The starting design was a 66-residue minibinder that laid two helices against small ribosomal subunit protein bS6 from an unclassified member of the Acidobacteriota.

Target sequence: MGPAKTQARPGGVDRMLQYETVFIADSTYTDEEIDELIKGYDQVITSAKGKMLKVEKWGKRRLAYAIRRNEEGVYVLMTIECPPSLVKELDRRYRMNDRILRHLVVRVENEAQLGPSPMMKPRPERDELLAEPPLVS

Starting binder sequence: GLSDEERLEKAFEYYMYGILKYGYVLENVDDPEKRKVAEKNYRLARKFLEEVLERYEEVQKKKAAQ

Co-folded model of the target and the binder:
Amino acid sequence: MGPAKTQARPGGVDRMLQYETVFIADSTYTDEEIDELIKGYDQVITSAKGKMLKVEKWGKRRLAYAIRRNEEGVYVLMTIECPPSLVKELDRRYRMNDRILRHLVVRVENEAQLGPSPMMKPRPERDELLAEPPLVS
Amino acid sequence: GLSDEERLEKAFEYYMYGILKYGYVLENVDDPEKRKVAEKNYRLARKFLEEVLERYEEVQKKKAAQ
Repeated sequence: MGPAKTQARPGGVDRMLQYETVFIADSTYTDEEIDELIKGYDQVITSAKGKMLKVEKWGKRRLAYAIRRNEEGVYVLMTIECPPSLVKELDRRYRMNDRILRHLVVRVENEAQLGPSPMMKPRPERDELLAEPPLVS
Repeated sequence: GLSDEERLEKAFEYYMYGILKYGYVLENVDDPEKRKVAEKNYRLARKFLEEVLERYEEVQKKKAAQ
């Protein structure tokens, strides 16, 4: 029985887990403002004894569907290590910022992904990359 | 047909939709079979999105160099 949606037990178990978190920011953010936002989240994470493992700025992109009349947004992925209790604080901070259009926080359940470098990813053929993706419905 | 950049933009949208969809399942759904499918699809979408982003950066470098 997986406790993924079950709240952490109060008062005791506060081990470090790995998460991937994505946010989509208002397209009017400058690159410098995005960096400041990321720094703010980094400070929150480190104050809880966590660690920012990787930051991927995916840039301004068209949204797959409009969010509050925005057709573009700035995507940032952060891979983090933190106590599960911090996830609620991150969620609160995302929600408090009305310039963040959407967010998610996903637990990474395979600890092999915590290695010193990412696995070397196979580079797909160009046509395979642009073909219909192999997602299972 | 579509330019390389247009194809990469469509691929980004497709894989990002998968990340958001299956990420939602991993955040909110307890059904083990749905979670297993979502975990596989989330990881595939993440893998392919990284390749799309690498290719996209290559295309943007060529444009900026001109």

Every structure and binding change described here was computed, and none was measured in the laboratory. On the binder's first helix, F12 and M16 rested against target Y75, and E27 hydrogen-bonded to the backbone of target V105. On the second, Y42, R43 and R46 gathered around target E20, while L49 and L53 lay against target W58. Each variant was made from the best binder so far, called the baseline, and compared with it.

The variant carrying L49→K and E54→H was predicted to bind less avidly than the starting design. In the second helix, L49 had touched target W58, whereas E54 had no steady partner. The variant could not be placed reliably on the target. A charged lysine is plausibly a poor substitute for leucine beside an indole ring, although the two mutations were not separated.

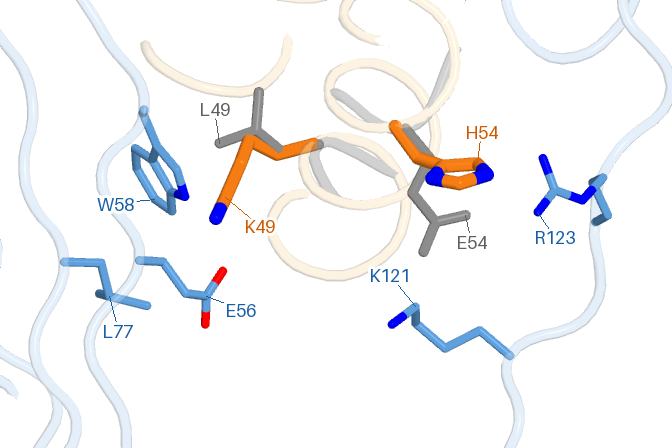
L49→K and E54→H overlaid on the baseline pose, with old side chains gray, new ones orange, and target residues, including E56, W58 and L77, blue. Throughout, dashed lines are the polar contacts of just the one model drawn; the discussion ignores those that don't recur across predictions.

Our model estimated that F12→E with E13→S diminished binding. These first-helix residues had met adjacent parts of the target: F12 lay against its R61 and Y75, and E13 formed a salt bridge with its R62. No dependable pose emerged, but giving up an aromatic surface and a charge pair together could account for the decline.

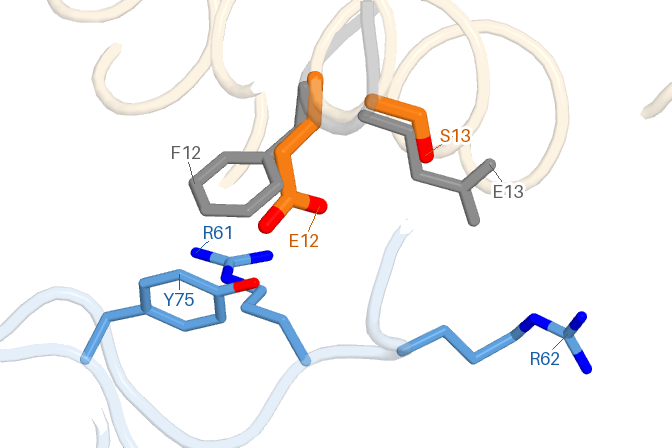
F12→E and E13→S on the baseline pose, beside target R61, R62 and Y75.

As a variant of the baseline, L26→V was a weaker predicted binder. L26, late in the first helix, had leaned on target V106. Valine is shorter and, being branched at its beta carbon, less suited to a helix. Either property might have mattered, since the variant's placement was too uncertain to distinguish them.

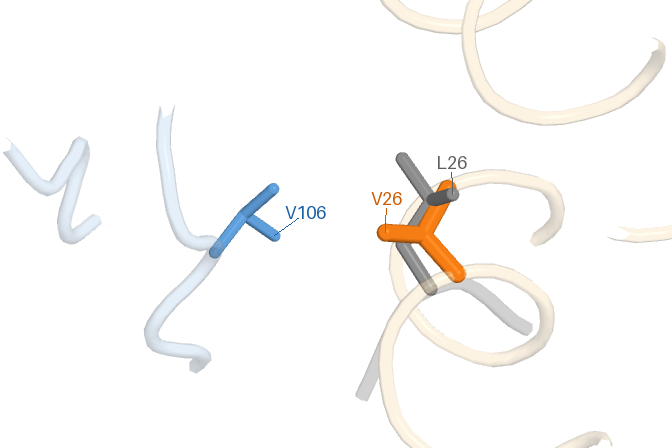
L26→V on the baseline pose, with target V106.

With L20→R and L44→F, the complex was expected to form less readily. L20 in the first helix had rested against target R102, while L44 in the second only grazed target L135. The new contacts could not be established. An arginine facing another arginine suggests repulsion, though the bulkier phenylalanine may also have contributed.

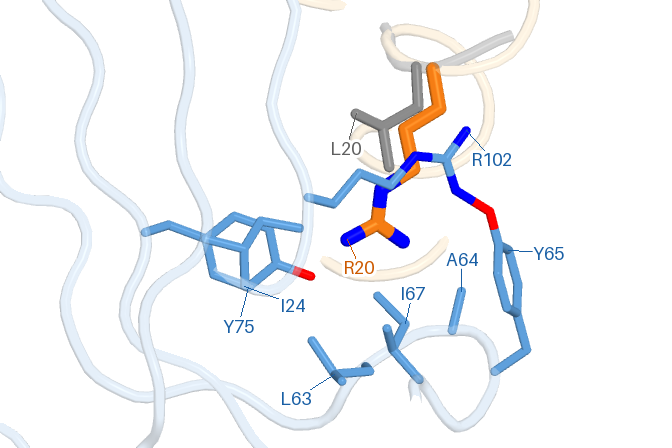
L20→R on the baseline pose, among target residues including I24, Y65, Y75 and R102.

The pair D30→Q and R43→N was flagged in the prediction as probably looser than the baseline. The binder's loop residue D30 had no lasting target contact, but its R43 had made a salt bridge with target E20. Short, neutral asparagine cannot preserve that pairing, which offers a reasonable explanation in the absence of a trustworthy pose.

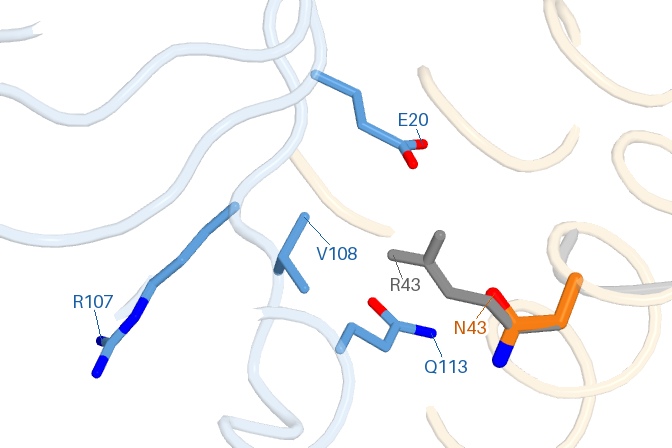
R43→N on the baseline pose, with target E20, R107, V108 and Q113.

The E50→K and R55→K variant was computed to bind less avidly than the baseline. In the second helix, E50 had sat near the like-charged target E56, and R55 had no regular partner. Reversing the charge at position 50 might have seemed helpful, so the old contacts did not explain this result, and the new ones remained unresolved.

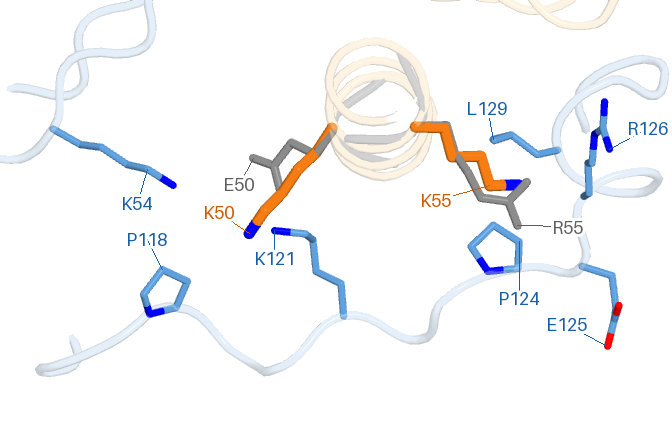
E50→K and R55→K on the baseline pose, with target residues including K54, K121 and E125.

The model estimated that R7→M together with L49→N reduced binding. R7 in the first helix had made no consistent contact, and the variant found no convincing placement. Two different polar replacements for L49 had now accompanied a decline, suggesting that target W58 prefers a hydrophobic neighbour, although neither was tested alone.

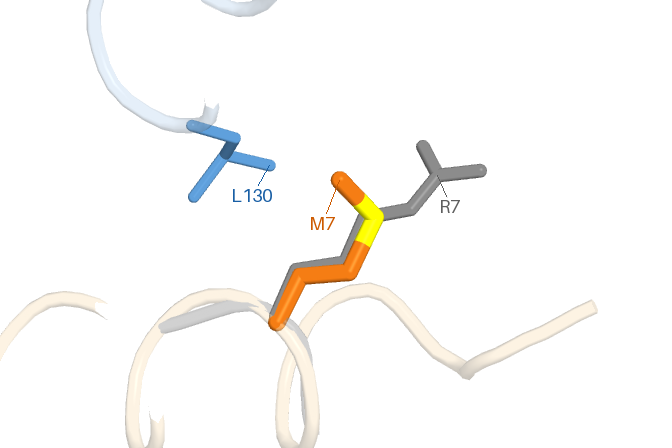
R7→M on the baseline pose, with target L130.

The variant combining E27→Q and E51→K was a far stronger predicted binder, and it became the baseline. Q27 kept the hydrogen bond to the backbone of target V105, while position 51 in the second helix, previously unengaged, just brushed target L129. The binder shifted, and its Y56 left target R61. These contacts hardly explained so large a gain. Removing two negative charges may have suited a site containing target E20, E56 and E109, with the amide preserving the backbone bond.

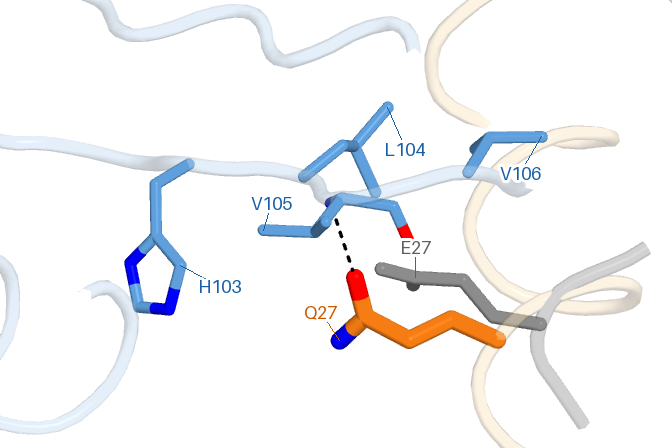
E27→Q beside target H103, L104, V105 and V106.

After Y14→A and Q27→E, the complex was predicted to form less readily. Y14 in the first helix had touched target L135 and V136 and hydrogen-bonded to the backbone of the former; alanine retained none of this. E27 still bonded to target V105, but the pose moved and binder L20 lost target L104. The missing ring, the restored charge, or both could have been responsible.

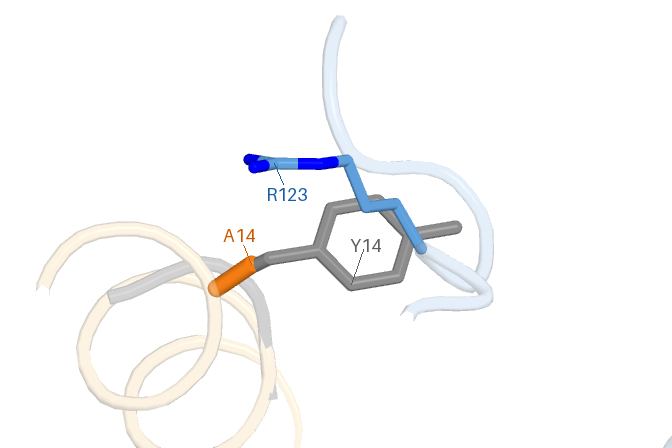
Y14→A with target R123, the previous binder overlaid on the new pose.

The prediction marked E39→Y with K51→M as probably tighter than the baseline, and both were carried forward. E39 in the second helix had sat close to target E109, acid against acid. Tyrosine instead lay against target V108 and E109 and hydrogen-bonded to the latter's backbone, while M51 had no steady contact. As the pose adjusted, binder Q27 gained target L104, and binder Y17 and L20 lost target A64 and I24, respectively. Exchanging repulsion for packing at position 39 seemed the likelier source of improvement.

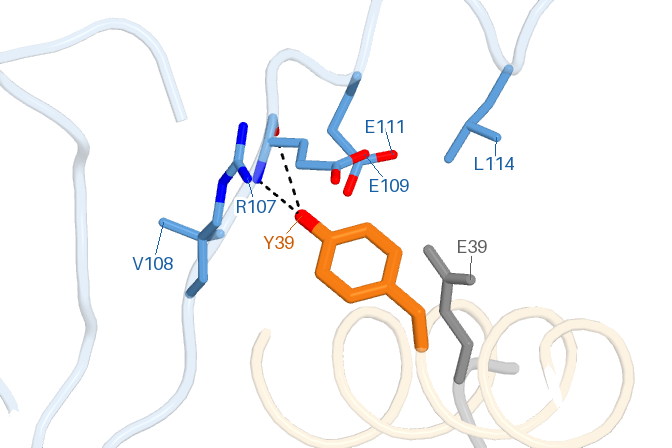
E39→Y with target R107, V108, E109, E111 and L114.

The G23→S and Y39→D variant was expected to bind far less avidly than the baseline, and it could not be positioned with confidence. G23 in the first helix had only skimmed target L104 and V106. Aspartate removed the ring at position 39 and presumably returned a negative charge to the vicinity of target E109, though a cost from serine could not be excluded.

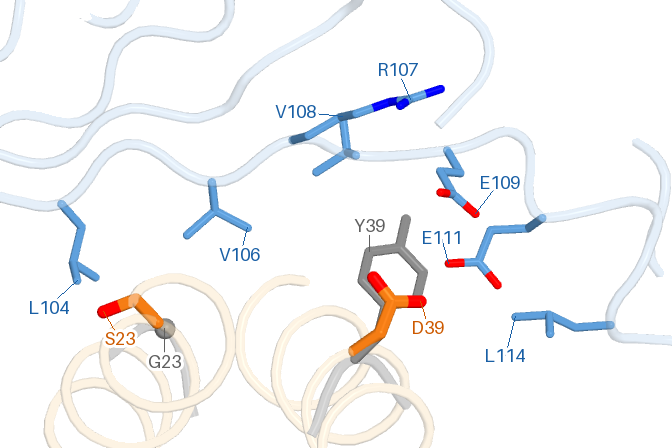
G23→S and Y39→D on the baseline pose, with target residues including L104, V106, V108 and E109.

Our model estimated that G23→W with Y24→M left binding essentially unchanged, so neither was kept. Tryptophan covered target L104 and V106 and hydrogen-bonded to the backbone of target V105, while M24 lost the tyrosine's faint touch on target L104. In the shifted pose, binder M16, L20 and L26 parted from target W58, L104 and V106, respectively. The gains and losses apparently cancelled.

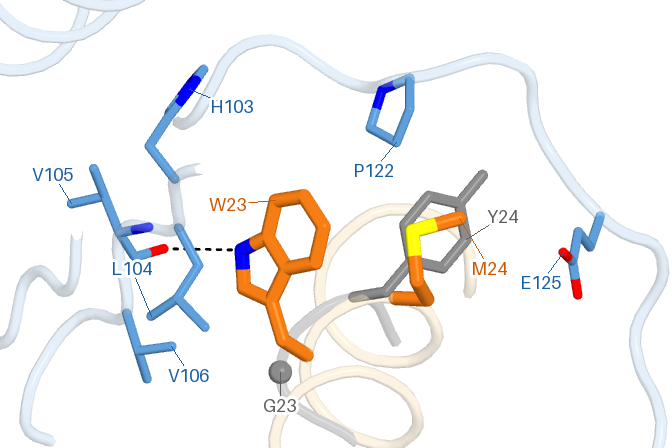
G23→W and Y24→M with target residues including L104, V105 and V106, the previous binder overlaid on the new pose.

As a variant of the baseline, Y42→K with R46→L was a much weaker predicted binder. Y42 had hydrogen-bonded to target E20 and rested on target V106, and R46 had formed salt bridges with target E20 and E56. No reliable pose remained. Leucine cannot pair with an acid, and lysine probably could not replace both the ring and the lost arginine.

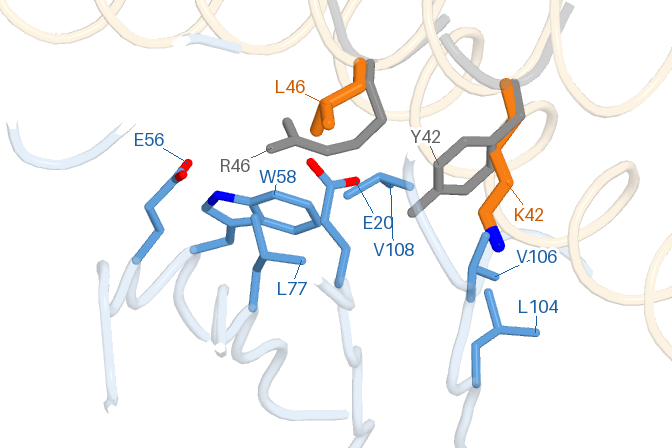
Y42→K and R46→L on the baseline pose, with target residues including E20, E56 and V106.

When the binder underwent Q27→Y and R43→H, its complex was predicted to form far less readily. The pose changed, and Y27 touched target V87, D91 and V105 without the backbone hydrogen bond that glutamine had made. H43 had no stable partner, whereas arginine had paired with target E20 and E111. The new packing apparently could not repay the lost polar interactions.

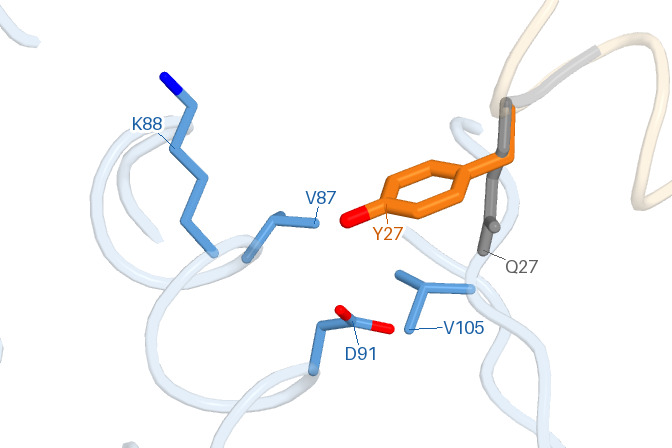
Q27→Y with target V87, K88, D91 and V105, the previous binder overlaid on the new pose.

The pair E13→P and K40→Y was modelled as probably indistinguishable from the baseline and was not retained. E13, by then only glancing target R62, gave way to a proline against target A64. In the second helix, Y40 expanded a marginal contact with target L114 into packing on target E111, L114 and S117, plus a backbone hydrogen bond to target G115. With the binder repositioned, its Y17 reached target A64 and its K36 bonded to the backbone of target L114. Helix strain from proline may have offset these additions.

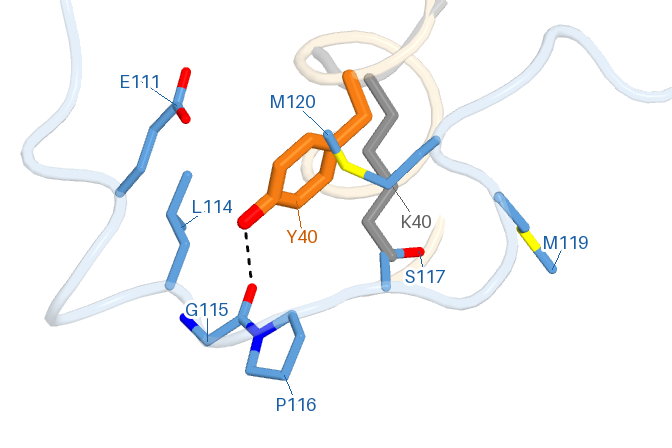
K40→Y with target residues including E111, L114, G115 and S117, the previous binder overlaid on the new pose.

The M16→I and Y39→E variant was predicted to bind less avidly than the baseline. Isoleucine preserved the methionine's contacts with target W58 and Y75, and a shift brought binder Y17 against target A64. Glutamate, however, surrendered the tyrosine's packing and hydrogen bond and again faced target E109. This reinforced the inference that an acid is unwelcome at position 39.

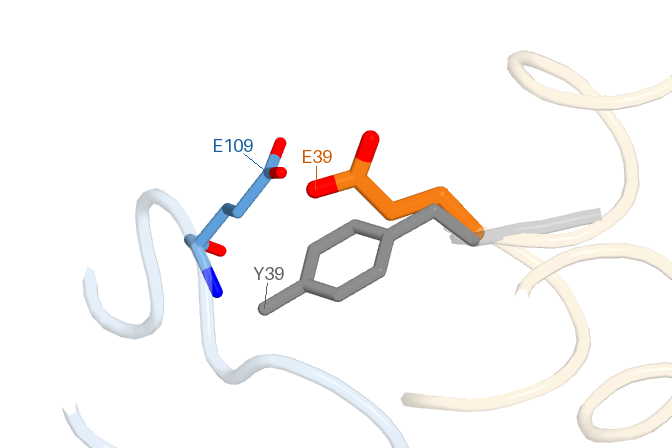
Y39→E with target E109, the previous binder overlaid on the new pose.

By the model's estimate, I19→V made no appreciable difference to binding, and the baseline stood. I19 in the first helix had lightly touched target W58 and L104; after a shift in pose, valine grazed only the latter. Such a peripheral side chain could apparently spare one carbon.

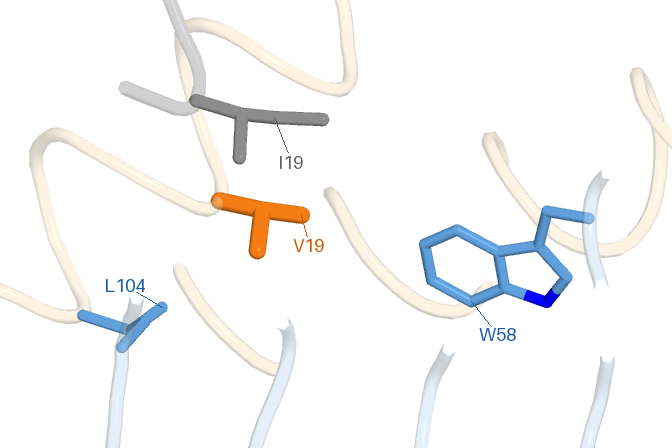
I19→V with target W58 and L104.

As a variant of the baseline, Y17→Q was a stronger predicted binder, and it was kept. The first-helix tyrosine had lain against target Y65, whereas glutamine settled against the neighbouring loop residue, target A64. The pose moved, separating binder L20 and L26 from target L104 and V106. The gain belonged to this single mutation, but the contacts did not clearly explain it. A slimmer side chain may have let the helix sit more comfortably.

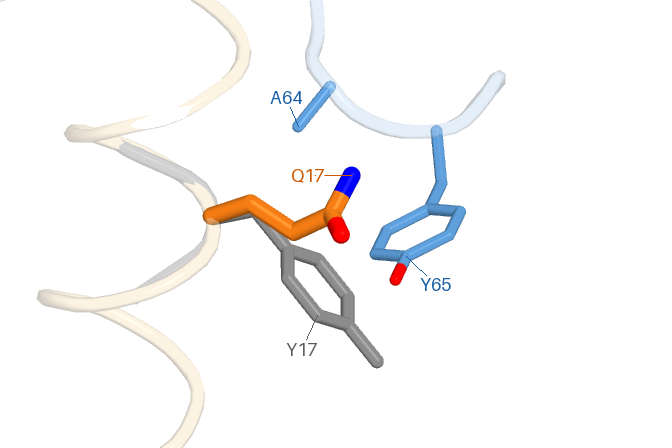
Y17→Q with target A64 and Y65, the previous binder overlaid on the new pose.

This variant was the best overall. It differed from the start by Y17→Q, E27→Q, E39→Y and E51→M, the last by way of lysine, and was predicted to bind far better, with a confidently modelled interface.

Final binder sequence: GLSDEERLEKAFEYYMQGILKYGYVLQNVDDPEKRKVAYKNYRLARKFLEMVLERYEEVQKKKAAQ

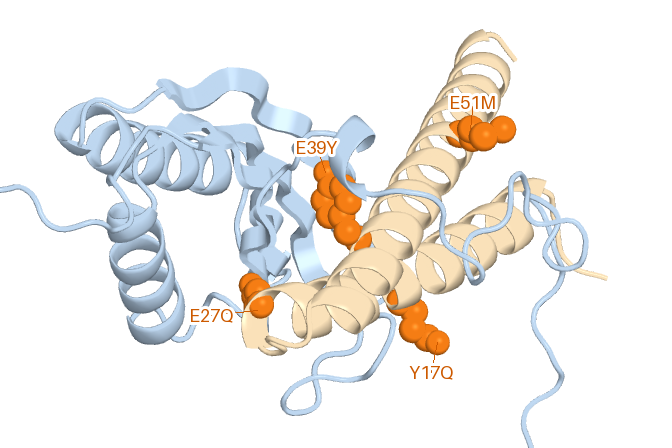
The whole final complex, with the target pale blue, the binder pale orange, and side chains that differ from the start as orange spheres.

Taken together, the predictions favored a binder that covered target W58 with hydrophobic side chains at positions 12, 16, 49 and 53, the first two also reaching target Y75. They favored meeting target E20 with a tyrosine at 42 and arginines at 43 and 46. The preferred designs offered a neutral glutamine at 27 to the backbone of target V105 and a tyrosine at 39 to target E109, and glutamine outperformed tyrosine at 17, beside target A64. Leucines at 20 and 26 were best left in place, whereas the tested changes at 19, 24 and 40 were tolerated.

The changes to avoid, according to the predictions, were acids at 39, polar replacements at 12 or 49, an arginine at 20 facing target R102, and the loss of the partners of target E20 or the backbone bond at 27. Most of these preferences were inferred from paired mutations and are correspondingly tentative. Adding a large ring at 23 or 40 created new contacts without improving predicted binding in the pairs tested, so each added contact had to be weighed against what changed elsewhere.